# A nanobody against a fungal acylphosphatase

The target, a fungal acylphosphatase: MTPTPSIVSTGFEVFGKVQGVWFRKYCVENGNKLRVVGWVRNTDRGTVEGIVQGEADQVEVFKQRLKTGSPKSRVDRCEYTSQATIAKLEYSNFEKR

The starting nanobody: QVQLVESGGGLVQAGGSLRLSCAASGFTVRKHFNYWYRQAPGKEREWVAAIDSGGDETEYADSVKGRFTISRDNAKNTVYLQMNSLKPEDTAVYYCYVFLYRNYWGQGTQVTVSA

Predicted structure:
Amino acid sequence: MTPTPSIVSTGFEVFGKVQGVWFRKYCVENGNKLRVVGWVRNTDRGTVEGIVQGEADQVEVFKQRLKTGSPKSRVDRCEYTSQATIAKLEYSNFEKR
Amino acid sequence: QVQLVESGGGLVQAGGSLRLSCAASGFTVRKHFNYWYRQAPGKEREWVAAIDSGGDETEYADSVKGRFTISRDNAKNTVYLQMNSLKPEDTAVYYCYVFLYRNYWGQGTQVTVSA
Repeated sequence: MTPTPSIVSTGFEVFGKVQGVWFRKYCVENGNKLRVVGWVRNTDRGTVEGIVQGEADQVEVFKQRLKTGSPKSRVDRCEYTSQATIAKLEYSNFEKR
Repeated sequence: QVQLVESGGGLVQAGGSLRLSCAASGFTVRKHFNYWYRQAPGKEREWVAAIDSGGDETEYADSVKGRFTISRDNAKNTVYLQMNSLKPEDTAVYYCYVFLYRNYWGQGTQVTVSA
């Protein structure tokens, strides 16, 4: 097929020592560098969750950065949800919520 | 091309101080998290310090907190690590690191702290 880039949308939730360790700042920095869009927030469960949208290759790099985590974090696992190809981006940037 | 070049390492007595520099080219340090890591012989590379993209917040590994200070000079596009009250346990090759679209590491600078 033609090399048309796929635009994908992936929900995520990150488990471990991930709150209070710059994790959301880390995600915002990575998201803007990779030119992906979406959001990230802390949950009442002690996790970090969000959504990321962009070209498939860039979303995959973003997912790898979630697994690495910010310097003081310990990432035990990442869960991904609502993975889908989408027709257009639904956000204008990558923000902390 | 992105480059990170560390300097300022050397031999120092315990209790002494050194200031490491990481000169960056090919990108602007202010726009990114900047990190220092170190690797002692026979050990895995470990994180030492970080400064956020705004430059307002810093974080340190517990083993160096209160003794080391990360900073940067945006005009010189350079990141620093001021190391005070050095201990033999701080002996390592020190690396600066940044993530842009991929990982970039400097070549490292040796710090040796003698008893």

The target's site comprises Lys25, Tyr26, Glu29, Asn30, Lys33, Leu34 and Arg65 in helices, and Trp22, Pro71 and Lys72 in loops. Numbering is sequential along each chain and follows no antibody scheme. Nothing here is measured in a lab: structures and outcomes alike are computed.

Each mutant carries one substitution in the incumbent, the best binder so far, and is compared with it.

## The three CDR loops

In CDR2, the binder's Glu57 packs against and hydrogen-bonds to target Trp22, and forms a salt bridge with target Lys25. Does E57Y leave predicted binding unchanged?

No, it goes down sharply. The model cannot place this mutant with confidence. Tyrosine is bulkier and uncharged, so losing the salt bridge is a plausible cause.

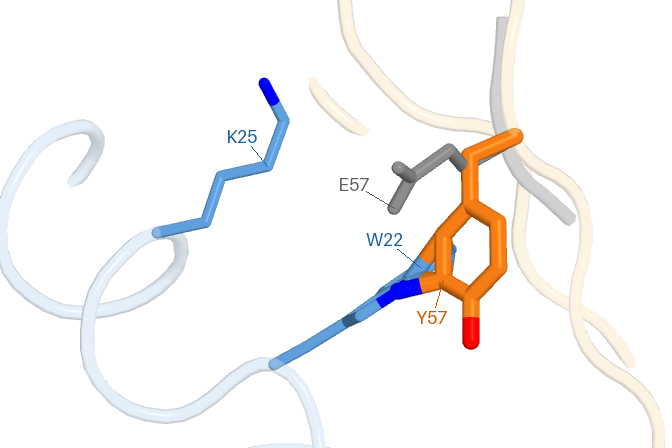
E57Y beside target Trp22 and Lys25, with the old side chain gray, the new one orange and target residues blue. Only one of the repeated predictions is pictured each time, with dashes for its possible hydrogen bonds; some don't hold up in repeat predictions, and the text doesn't count them.

The binder's His32, in CDR1, packs against and hydrogen-bonds to target Lys33. Can you tell how predicted binding shifts, if at all, with H32D?

It barely shifts, and the incumbent stays. Aspartate keeps the packing but loses the hydrogen bond and sits near the like charge of target Glu29. Gains elsewhere may compensate: binder Asp52 packs on target Lys25, and binder Ser53 hydrogen-bonds to target Glu29.

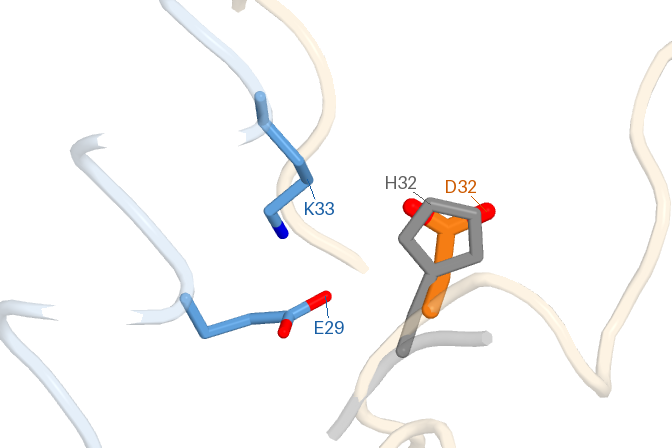
H32D with target Glu29 and Lys33.

The binder's Tyr101, in CDR3, has no steady contact with the target. In which direction does Y101T shift affinity?

Neither; predicted affinity is about the same, and the substitution is not kept. Threonine only grazes target Lys33, Leu34 and Val61, which suggests a peripheral position.

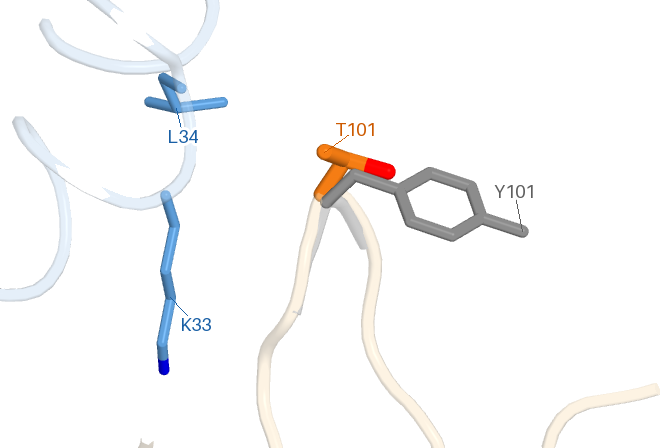
Y101T with target Lys33 and Leu34.

E57L replaces the binder glutamate that touches target Trp22 and Lys25. Is complex formation favoured or disfavoured?

Disfavoured, the model predicts, and no reliable pose emerges. Leucine is close to glutamate in size, so the missing carboxylate seems a likelier cause than bulk.

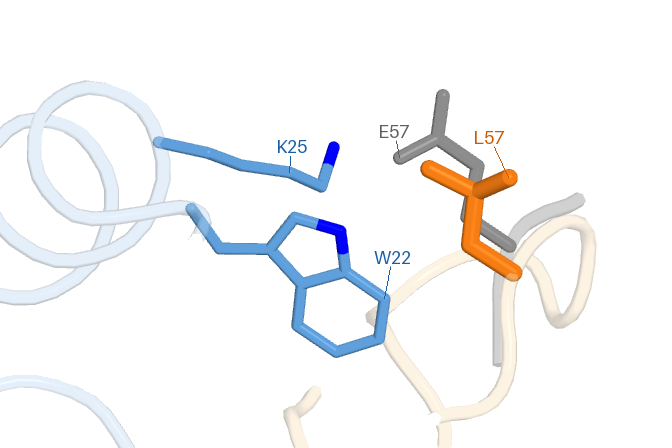
E57L with target Trp22 and Lys25.

In CDR3, the binder's Phe99 packs against target Asn30 and Arg65, while its backbone hydrogen-bonds to target Lys33. Is F99L deleterious to binding?

Yes, it is predicted to be severely deleterious, and the pose becomes uncertain. Leucine is also hydrophobic, but probably cannot cover this helical surface as a broad, flat ring does.

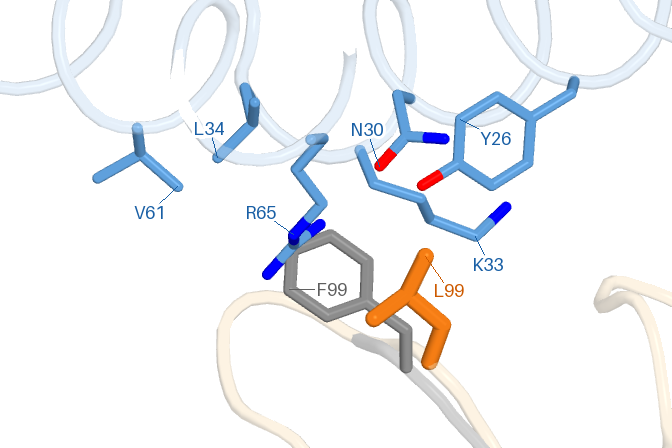
F99L among target Tyr26, Asn30, Lys33, Leu34, Val61 and Arg65.

Next door, the binder's Leu100 only brushes target Lys33. Would you expect L100S to destabilise the complex?

No, the complex is predicted to be greatly stabilised, and this mutant becomes the incumbent. Ser100 packs on target Lys33 and makes a backbone hydrogen bond to target Arg65, although binder His32 loses its hydrogen bond to that lysine. A smaller side chain may let the loop settle closer.

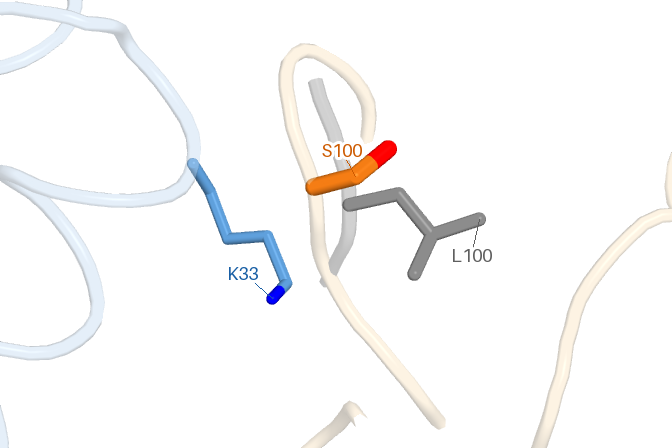
L100S with target Lys33.

## Around the target's Lys25, Glu29 and Lys33

The binder's His32 still packs against target Lys33. Does H32S leave predicted binding unchanged?

No, it falls steeply, with no dependable pose. Serine may be too short to keep the packing that histidine and aspartate both provide, though aspartate was tried before L100S.

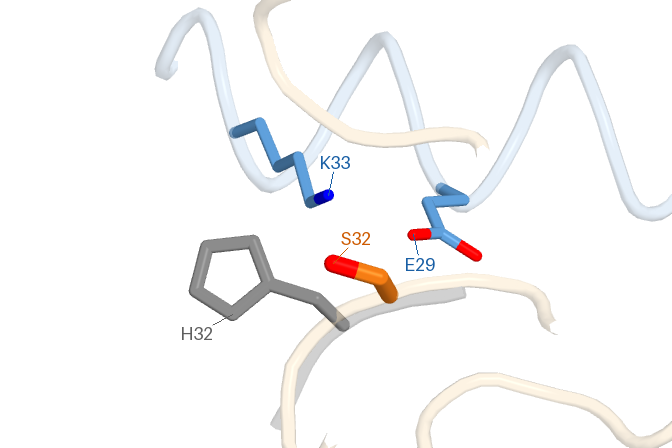
H32S with target Glu29 and Lys33.

The binder's Ser53, in CDR2, lightly touches target Glu29. How does predicted binding shift, if at all, with S53R?

It shifts far downward, and the model finds no convincing placement. Arginine could in principle pair with the glutamate, but it may crowd the helix or be repelled by target Lys33.

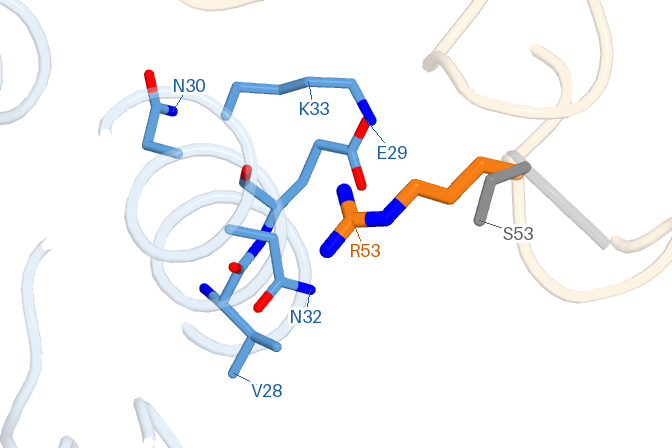
S53R laid onto the earlier design's pose, with target Val28, Glu29, Asn30, Asn32 and Lys33.

The binder's Ser100 packs on target Lys33, and its backbone bonds to target Arg65. Which way does S100H move affinity?

Downward; predicted affinity drops. Histidine holds no steady contact with the target, consistent with a larger side chain keeping the loop from seating.

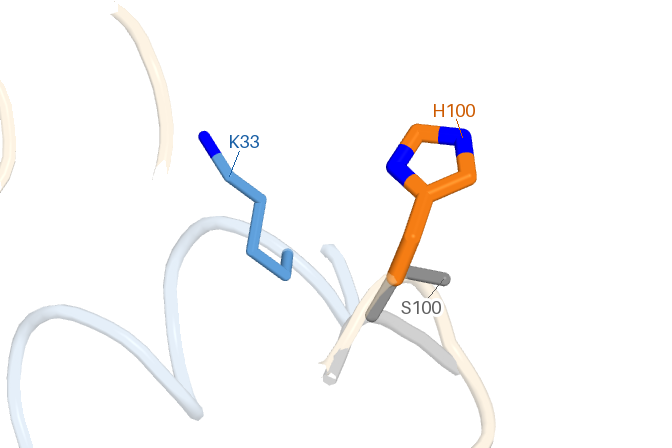
S100H with target Lys33.

In CDR2, the binder's Asp52 packs on target Trp22 and forms a salt bridge with target Lys25. Does D52N favour or disfavour complex formation?

It strongly disfavours it in the prediction, leaving no trustworthy pose. Asparagine has nearly the same shape without the charge, which points to the salt bridge as the key contribution.

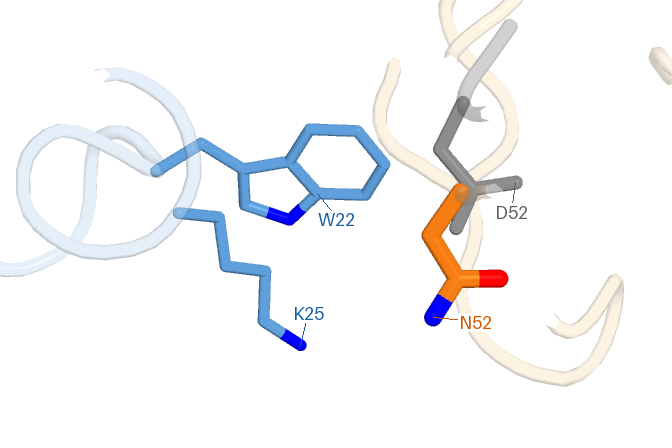
D52N with target Trp22 and Lys25.

In this incumbent, binder Glu57 also packs on target Trp22 and pairs with target Lys25. Is E57I deleterious to binding?

Yes, the predicted loss is large, and the pose is again unresolved. Tyrosine, leucine and isoleucine differ in shape but all lack charge, suggesting that hydrophobic packing cannot replace the ion pair.

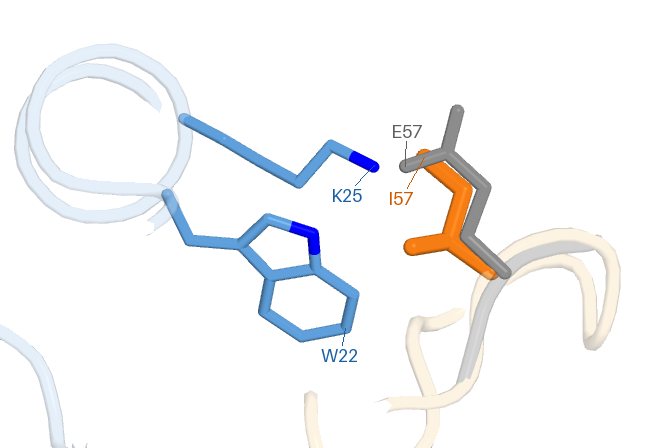
E57I laid onto the earlier design's pose, with target Trp22 and Lys25.

S100F replaces the binder serine that contacts target Lys33 and Arg65. Would you expect it to destabilise the complex?

Yes, the modelled complex is less stable. Phenylalanine packs on target Lys33, but the backbone bond to target Arg65 is gone. Leucine and histidine lack it too, so small size seems to be what permits it.

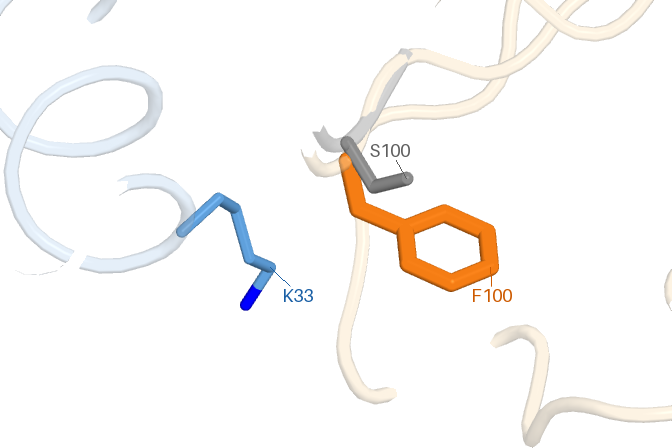
S100F with target Lys33.

In CDR1, the binder's Phe33 packs against target Trp22, Lys25 and Glu29. Does F33I leave predicted binding unchanged?

No, it goes up, and this mutant becomes the incumbent. Isoleucine gives up target Trp22, keeps the other packing and restores a backbone hydrogen bond to target Glu29 seen in the starting design. Its compact shape may fit the helix more closely.

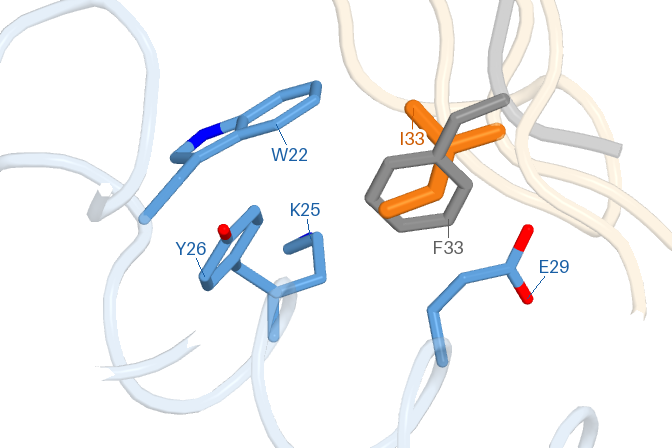
F33I with target Trp22, Lys25, Tyr26 and Glu29.

## CDR2 and the edge of the interface

The binder's Asp52 still lies against target Trp22 and pairs with target Lys25. Can you tell how predicted binding shifts with D52Y?

It shifts steeply downward, and the mutant cannot be placed reliably. Like asparagine, tyrosine removes the charge, the likely shared cause; its bulk may add crowding.

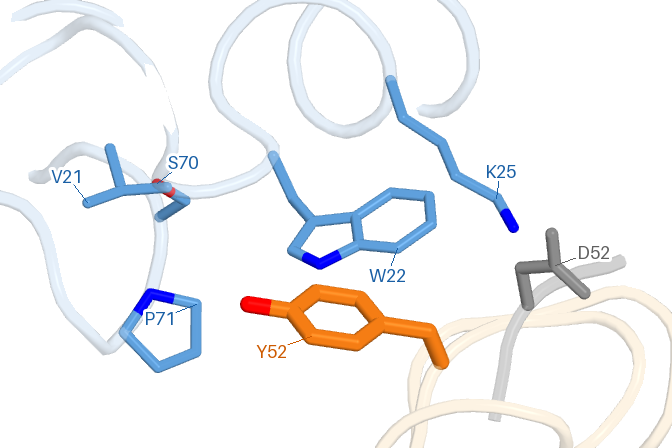
D52Y with target Val21, Trp22, Lys25, Ser70 and Pro71.

The binder's Gly55, in CDR2, makes no lasting contact with the target. In which direction does G55D shift affinity?

Upward; predicted affinity rises, and this mutant becomes the incumbent. Aspartate makes no steady contact either, so contacts do not explain the gain. Long-range attraction to the lysine-rich site or a steadier loop are possibilities.

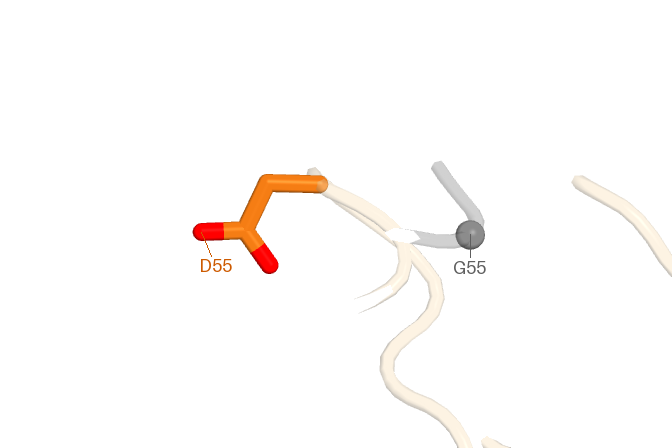
G55D, with the old binder laid onto the new pose and no target residue close enough to draw.

The binder's Lys31, in CDR1, hydrogen-bonds through its backbone to target Lys33. Is complex formation favoured or disfavoured by K31S?

Neither; it is predicted to be essentially unaffected, and the incumbent stays. Serine makes the same backbone bond, so the side chain appears to matter little.

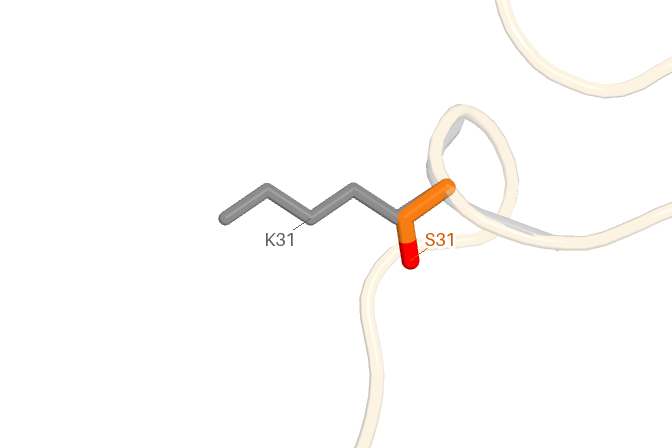
K31S, with no target residue close enough to draw.

## The whole interface

The best design combines L100S, F33I and G55D: QVQLVESGGGLVQAGGSLRLSCAASGFTVRKHINYWYRQAPGKEREWVAAIDSGDDETEYADSVKGRFTISRDNAKNTVYLQMNSLKPEDTAVYYCYVFSYRNYWGQGTQVTVSA

Its modelled interface is confident, and its predicted binding is far better than that of the starting nanobody.

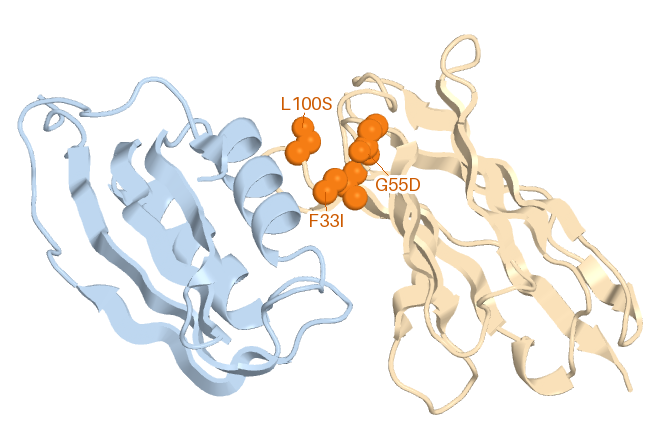
The final complex, with the target pale blue, the binder pale orange and the side chains that differ from the start as orange spheres.

The predictions favour acidic side chains at binder positions 52 and 57, pairing with target Lys25 and lying against target Trp22. Against the target's helices, they favour phenylalanine at binder position 99, a small serine at 100, a compact isoleucine at 33, and a residue at 32 large enough to pack on target Lys33. Aspartate at 55 helps without steady contact, while 31 and 101 tolerate the smaller residues tried.

Other contacts persist but are untested. Binder Tyr35 and Trp47 pack on target Pro71, binder Ala50 packs on target Trp22, binder Glu59 pairs with target Lys72, and binder Tyr97 and Asn103 hydrogen-bond to target Arg65.

On the binder, the predictions argue against removing either charge at 52 or 57, trading the ring at 99 for leucine, shrinking 32 to serine, adding bulk at 100, or placing arginine at 53.